Antibody Fv substitutions against a Bacillaceae PilZ domain-containing protein

This site on a PilZ domain-containing protein from Bacillaceae poses a problem of mixed chemistry. One loop is basic, another is acidic, and nearby strands carry leucines among polar side chains. An antibody Fv has to accommodate both charges and cover hydrocarbon without stranding polar groups away from water. All structures and binding effects here are inferred by computation, not observed in experiments.

Target sequence: MRYKREEAFRFQFRTPLEATVKIIHLNRKKQETPSFPAAIMDISPNGTKFKSPMDIAIDENQYLMEISFNLDEKSIRMLGEPVWKKSVGSHSIYGFNGLEDEQTRCEIIQALKEYSKKLYHDLKTKQ

Starting Fv: VH: EVQLQQSGTVLARPGTSVKMSCKASGYDFTRSYIHWVKQRPGQGLEWIGSINIKNGDINYKQKFKGKAKLTAVTSASTAYMEVNSLTNEDSAVYYCTRSVAGPGLDYWGQGTLVTVSA VL: DIQMTQTTSSLSASLGDRVTIGCRASQDIDKDFNWYQQKPDGAVRLLIYYADRLFSGVPSRFSGSGSGTHFSLTISNLEQEDIGTYFCHQYYSDPLTFGSGTKLEIK

Folding the sequences together gives this model.
Amino acid sequence: MRYKREEAFRFQFRTPLEATVKIIHLNRKKQETPSFPAAIMDISPNGTKFKSPMDIAIDENQYLMEISFNLDEKSIRMLGEPVWKKSVGSHSIYGFNGLEDEQTRCEIIQALKEYSKKLYHDLKTKQ
Amino acid sequence: EVQLQQSGTVLARPGTSVKMSCKASGYDFTRSYIHWVKQRPGQGLEWIGSINIKNGDINYKQKFKGKAKLTAVTSASTAYMEVNSLTNEDSAVYYCTRSVAGPGLDYWGQGTLVTVSA
Amino acid sequence: DIQMTQTTSSLSASLGDRVTIGCRASQDIDKDFNWYQQKPDGAVRLLIYYADRLFSGVPSRFSGSGSGTHFSLTISNLEQEDIGTYFCHQYYSDPLTFGSGTKLEIK
């Protein structure tokens, strides 16, 4: 596998983060399909692991996708490709590698820092 | 690191054929397309066609159908282009380049110079 | 076929300048658009993909913008290594096409 799933900075969500996915290209052909629901299980500046009830034929086809989510009230969109799939009951888990994009990488890092800070504050105040 | 290494300069006579190669390294060759691009001296870039390495599908620009033939050997991570019935108009640098989802044509070979002269 | 038009065939500029190169598509191509640099020795590399995404290893003084039919490449703080010819490119549909190029020279 050419893309690394594990990065120096990877965040796992206790409750998967709500997201949507849109197929941009299928085998180099532009797609005009609607987005579908997903939930992000973990995230790094370079990719995500997400689950979805949508079954995507990633072994047969080359996909460009955009995953969109809100983290700490910041709207983030990551372009990338699914690189592996594991079927689990009524849904599948996907490894998603983001395209190299320094701006998106920086946005994710900043949003995760703010999210983590607020989460720690909330846990501390409940004690 | 992704690299595309192309075969060397060809001096050819009109009416003959040339077959050039593009050896890929540093990535999973089967997860890409290989495209070929022609550039005549002092001119721009002209797309010839593509081959999907995973499934073997080939698309040509109309003017190159029957003129160029794209093939690949996946076990050798090498794509090939054969140009037949050479004329002076075929004298050009020919680039191979890969495409993956997202960037499209992201890494390019160094080019193969083909010179056709009587 | 989708035609890509670069109306400026050559530019001459000084080190440190900001230059902008334009490109127009003959139809709406959304953001399926790239910028390439060809060095004087013939080497071709990707600079900007998906209209405005900086490719890995490309200096941040390069930026792209546009969607649909009008696109631009901006080079800030021009450097000696920026000499070459710049091509726009669409990958919305086959046949893939390129602009005729804009040659950039540094005084």

Numbering is sequential along each chain and follows no antibody scheme. Binder residues carry the prefix VH or VL, and unprefixed residues belong to the target. Each round starts from, and is compared with, the best design so far.

Round 1. VH Y33W + VH K54D + VH S99R. In CDR-H1, VH Y33 hydrogen-bonds to the N27 backbone and rests against R28 and Q62. VH K54 in CDR-H2 bonds to the D59 backbone, and VH S99 in CDR-H3 grazes R28. The predicted effect on binding is strongly unfavorable, and the starting design stays. The variant cannot be placed reliably, so its contacts are unknown. An arginine near R28 and an aspartate near D59 could both meet repulsion.

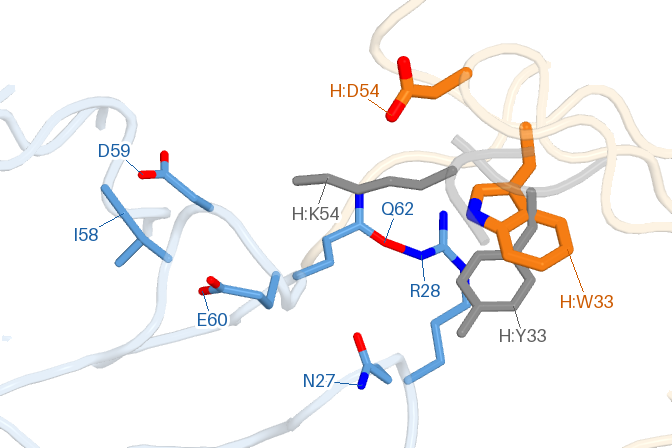
VH Y33W and VH K54D near N27, R28, D59 and Q62, with old side chains gray, new ones orange and target residues blue. Only one of the repeated predictions is pictured each time, with dashes for its possible hydrogen bonds; some don't hold up in repeat predictions, and the text doesn't count them.

Round 2. VH Y33M + VH S50Y + VL Y92F. VH Y33 spans N27, R28 and Q62, VH S50 brushes R28, and VL Y92 in CDR-L3 leans on K30. The flag is for a large possible affinity loss, and the variant is dropped. No dependable binding geometry emerges. Methionine lacks the ring and hydroxyl of VH Y33, and the added tyrosine may crowd R28.

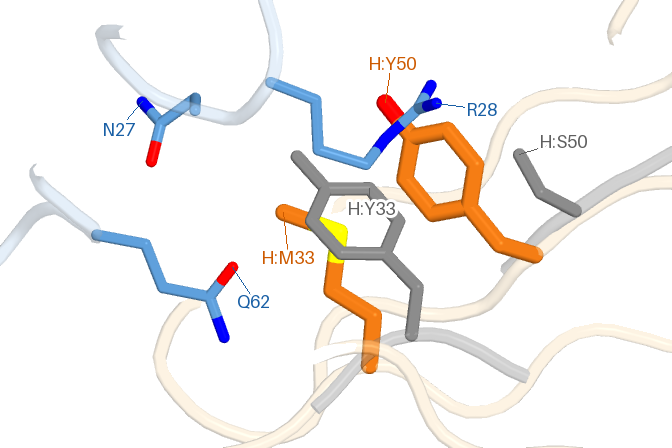
VH Y33M and VH S50Y with N27, R28 and Q62.

Round 3. VH Y33V + VL D32Y. VH Y33 has the same partners, while VL D32 in CDR-L1 hydrogen-bonds to H25 and forms a salt bridge with K30. The model would expect greatly diminished binding, so neither substitution is kept. The placement is again uncertain. Removing both an aromatic face beside R28 and a countercharge for K30 plausibly loosens the hold on the basic loop.

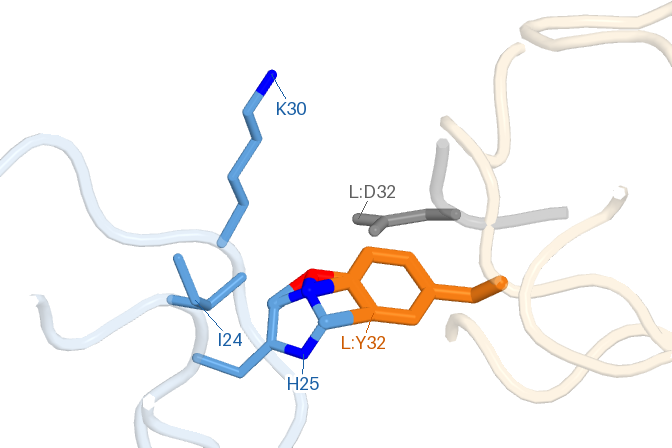
VL D32Y with I24, H25 and K30.

Round 4. VH A101G + VH P103N. These CDR-H3 residues make nonpolar contacts, VH A101 with L64 and VH P103 with L99. The new sequence is predicted to bind more tightly and becomes the best design so far. VH G101 forms a backbone-to-backbone hydrogen bond with L64, and VH N103 lies against L64 and L99. VH S32 gains a backbone bond to Q62, though VH K54 loses its bond to D59. Shedding a methyl and a proline ring may let the loop settle closer to the strand.

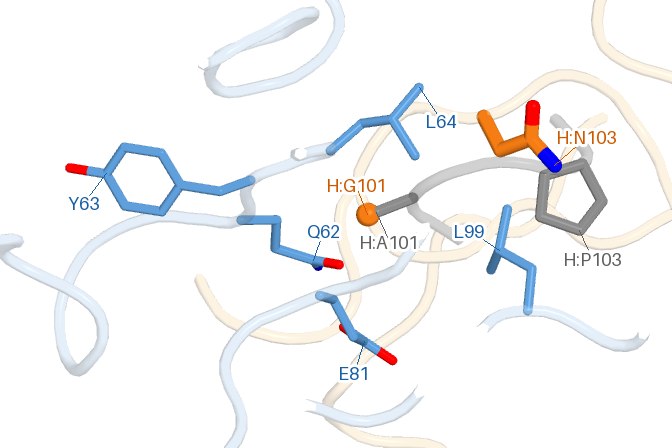
VH A101G and VH P103N with Q62, L64, E81 and L99.

Round 5. VH S99T + VL Y91H + VL Y92V. VH S99 skims R28, VL Y91 skims H25, and VL Y92 rests on K30. Computed affinity turns out lower, and the round 4 design stays. All the new side chains make only glancing contact, and the backbone bonds from VH S32 and VH G101 disappear. Smaller CDR-L3 residues may support the basic loop less well, shifting the fit elsewhere.

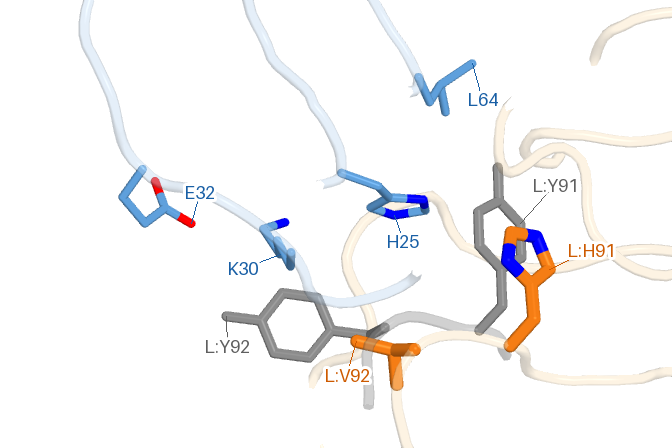
VL Y92V and VL Y91H with H25, K30, E32 and L64.

Round 6. VH K54N + VL Y49F. VH K54 now lies against Q62. The framework residue VL Y49 covers L99, E100 and D101, hydrogen-bonding to the E100 backbone and to D101. The predicted verdict is stabilizing for binding, and both are carried forward. VH N54 bonds to the D59 backbone. VL F49 gives up the hydrogen bonds but adds L79 to its contacts, while VL L54 reaches E102 and VL S56 pairs backbones with E100. A plain ring may suit the leucine patch, though either substitution could supply the gain.

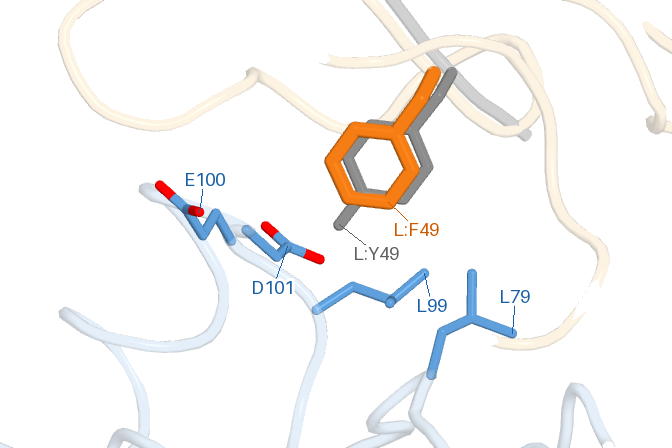
VL Y49F with L79, L99, E100 and D101.

Round 7. VH Y33H + VH N52K. VH Y33 bonds to the N27 backbone and contacts N27, R28 and Q62, while VH N52 in CDR-H2 hydrogen-bonds to Q62. The modelled effect is strongly unfavorable, and the round 6 design stays. VH H33 retains only R28, VH K52 makes just fleeting contact, and VH H35 and VH S50 let go of R28. Histidine probably lacks tyrosine's reach, and lysine brings positive charge toward an already basic loop.

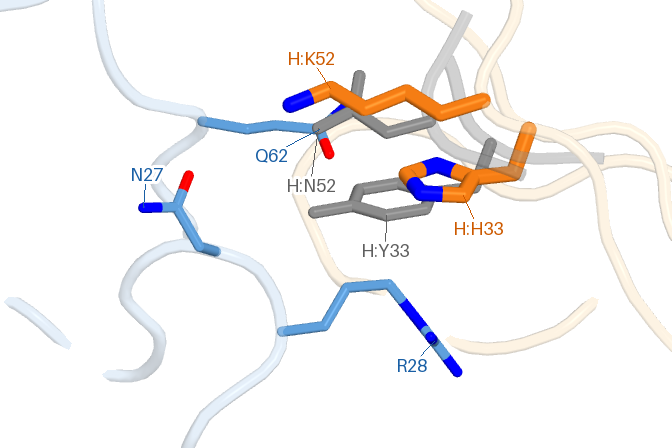
VH Y33H and VH N52K with N27, R28 and Q62.

Round 8. VL D30T + VL Y92W + VL L96Y. VL D30 in CDR-L1 forms a salt bridge with K30, VL Y92 lies against that lysine, and VL L96 grazes R28. The prediction flags a large affinity loss, so the set is discarded. VL Y96 hydrogen-bonds to R28, but VL T30 and VL W92 hardly reach K30. VH Y33 also loses N27, and VH H35 loses R28. The new bond apparently cannot repay the lost charge pairing and disturbed packing.

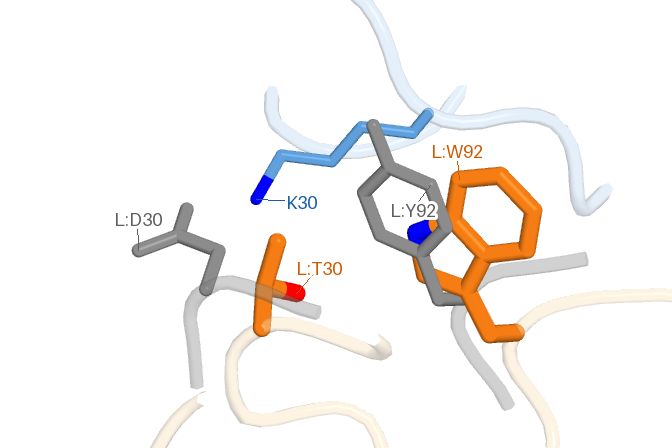
VL D30T and VL Y92W with K30.

Round 9. VH G104T + VH L105F + VL S56A. Neither CDR-H3 residue contacts the target consistently, while VL S56 in CDR-L2 touches E100 and pairs with its backbone. The model would expect improved binding, making this the best design so far. VL A56 keeps those contacts, and VH T104 and VH F105 remain clear of the target. VH N59 gains a hydrogen bond to R28, VH V100 reaches L99, and VH R31 trades P82 and V83 for Q62. VH Y33 loses its N27 bond. Direct contacts do not explain the gain, which may come from reshaping CDR-H3.

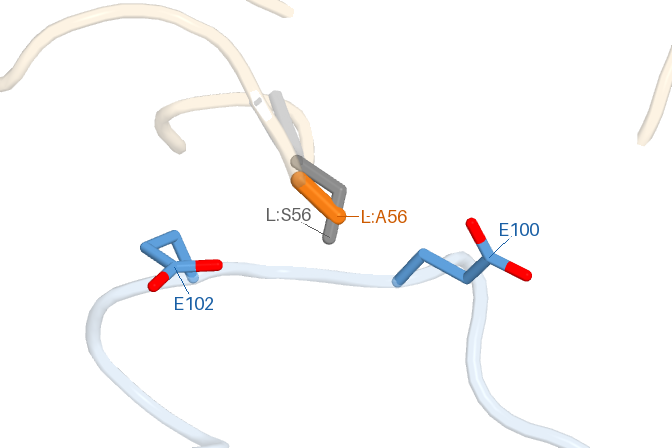
VL S56A with E100 and E102.

Round 10. VL F49L + VL D52E + VL R53E. VL F49 covers L79 and L99 through D101, and VL D52 brushes Q103. VL R53 in CDR-L2 forms salt bridges with E66 and D101, bonds to the R77 backbone and rests on L79 and D101. This sequence is predicted to bind more loosely, and the round 9 design stays. Both glutamates pair with R77, but VL E53 sits close to the like-charged D101, and VL L49 loses L79 and E100. Pairing with R77 seems insufficient to replace the arginine's network and the ring's coverage.

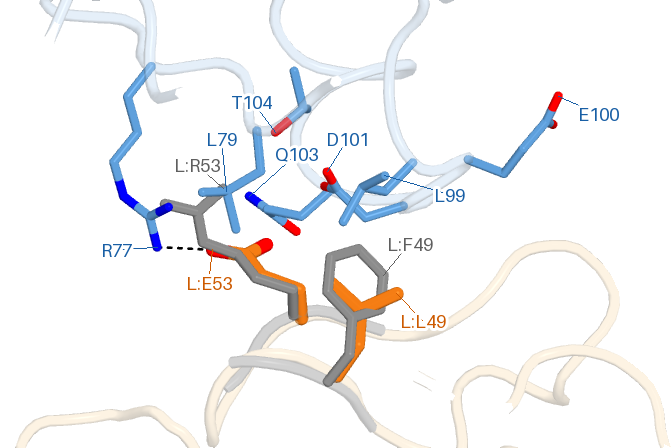
VL R53E and VL F49L with R77, L79, L99, E100 and D101.

Round 11. VH R31L + VL D32S + VL L54Y. VH R31 bonds to Q62 through its backbone, and VL D32 holds H25 and K30. VL L54 rests on E102 and makes backbone bonds to E102 and Q103 in the helix. Predicted affinity turns out much lower, and nothing is kept. VH L31 preserves its bond, while VL Y54 keeps the E102 bond and shifts its packing to Q103. VL S32 only skims its partners, making the lost carboxylate a likely contributor.

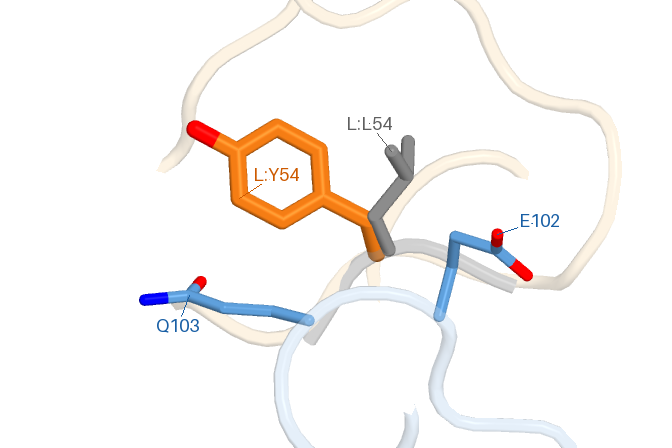
VL L54Y with E102 and Q103.

Round 12. VH N103S + VL F49G. VH N103 now lies against R28, hydrogen-bonding to its side chain and backbone, and VL F49 covers the patch around L79 and L99. The computed verdict is destabilizing for binding, so the pair is dropped. VH S103 keeps only a hydrogen bond to R28, and VL G49 has no lasting contact. VH Y33 regains N27, but VH V100 loses L99. Removing the ring probably leaves the leucines poorly covered.

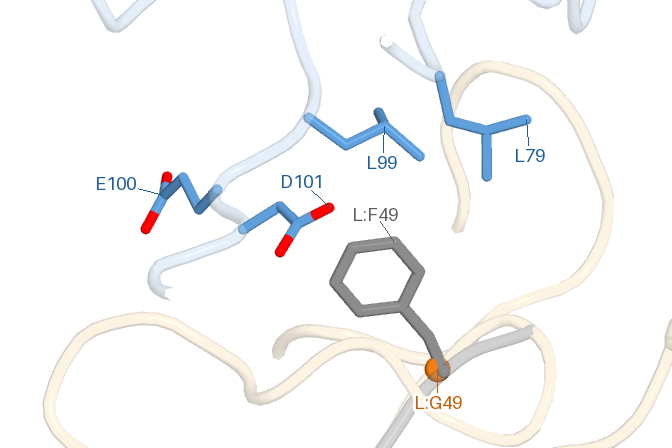
VL F49G with L79, L99, E100 and D101.

Round 13. VL L54G + VL Y92F + VL D94S. VL L54 engages E102 and Q103, VL Y92 rests on K30, and VL D94 in CDR-L3 forms a salt bridge with R28. The predicted effect is strongly unfavorable, and the round 9 design stays. VL G54 retains only its E102 backbone bond, VL F92 leaves K30, and VL S94 falls out of contact. VH H35 and VH N59 also lose R28, suggesting that the aspartate helps position this arginine.

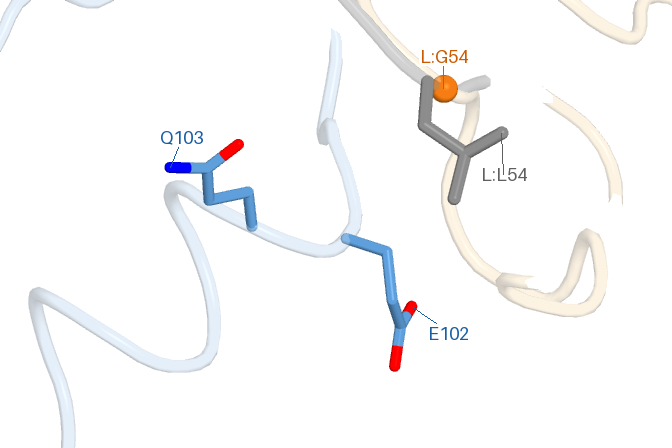
VL L54G with E102 and Q103.

Round 14. VH Y33V + VH N103G. Both original side chains lie against R28, with VH Y33 also touching Q62 and VH N103 supplying hydrogen bonds. The flag is for a large possible affinity loss, and neither is adopted. VH V33 merely grazes Q62, and VH G103 makes no persistent contact. The VH G102 backbone bonds to R28, but VH H35 and VH N59 release it. The smaller residues likely leave too little surface around the arginine.

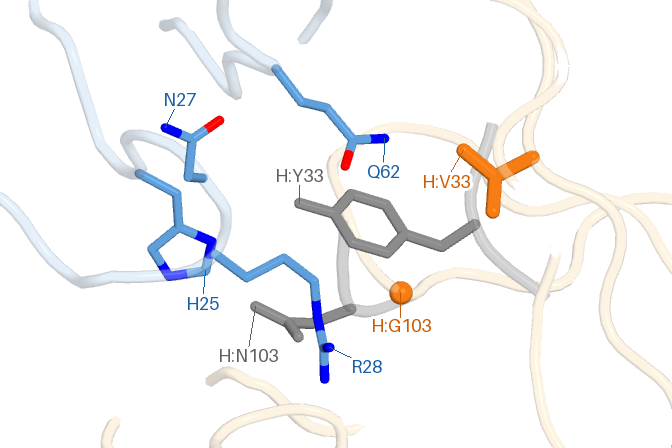
VH Y33V and VH N103G with H25, N27, R28 and Q62.

Round 15. VL D30F + VL R53I + VL L96I. VL D30 pairs with K30, VL R53 bridges E66 and D101 while contacting R77 and L79, and VL L96 brushes R28. The model would expect greatly diminished binding, and the variant is set aside. VL F30 still touches K30, VL I53 touches only D101, and VL I96 stays marginal. Nonpolar contact apparently cannot replace the lost salt bridges.

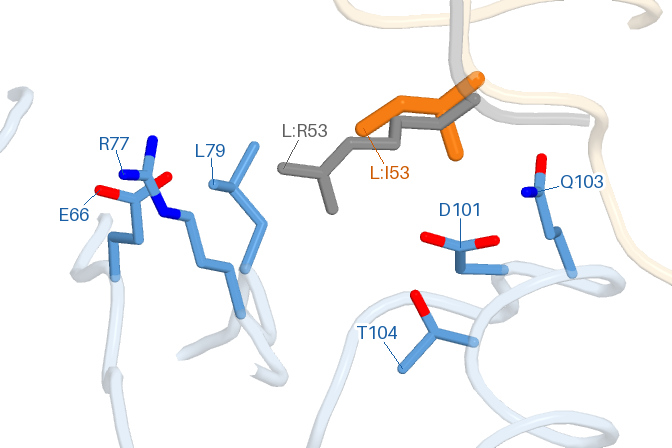
VL R53I with E66, R77, L79 and D101.

The best design overall comes from round 9 and is predicted to bind far better than the start, with a confidently modelled interface. It carries VH K54N + VH A101G + VH P103N + VH G104T + VH L105F + VL Y49F + VL S56A.

Final Fv: VH: EVQLQQSGTVLARPGTSVKMSCKASGYDFTRSYIHWVKQRPGQGLEWIGSININNGDINYKQKFKGKAKLTAVTSASTAYMEVNSLTNEDSAVYYCTRSVGGNTFDYWGQGTLVTVSA VL: DIQMTQTTSSLSASLGDRVTIGCRASQDIDKDFNWYQQKPDGAVRLLIFYADRLFAGVPSRFSGSGSGTHFSLTISNLEQEDIGTYFCHQYYSDPLTFGSGTKLEIK

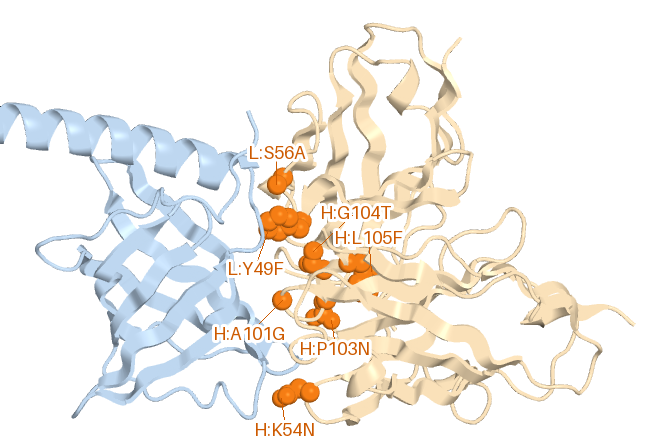
The whole final complex, with the target pale blue, the binder pale orange and side chains that differ from the start as orange spheres.

Since substitutions always come in groups, the preferences at single positions are inferences. At the basic loop, the predictions favor carboxylates: VL D30 and VL D32 for K30, and VL D94 for R28. They also favor surrounding R28 with the rings of VH Y33 and VH H35 and the amides of VH N59 and VH N103, while VL Y91 and VL Y92 rest against H25 and K30.

Across the site, the predictions favor a positive VL R53 between E66 and D101, an aromatic VL F49 over L79 and L99, and VH V100 against L99. Backbone hydrogen bonds complete the fit, from VL L54 to E102 and Q103, VL A56 to E100, VH R31 to Q62, and the small VH G101 to E81. They argue against removing or reversing the paired charges, shrinking VL F49 or VH N103, and replacing VH Y33 or VL Y92, where every tested alternative belongs to a design with weaker predicted binding.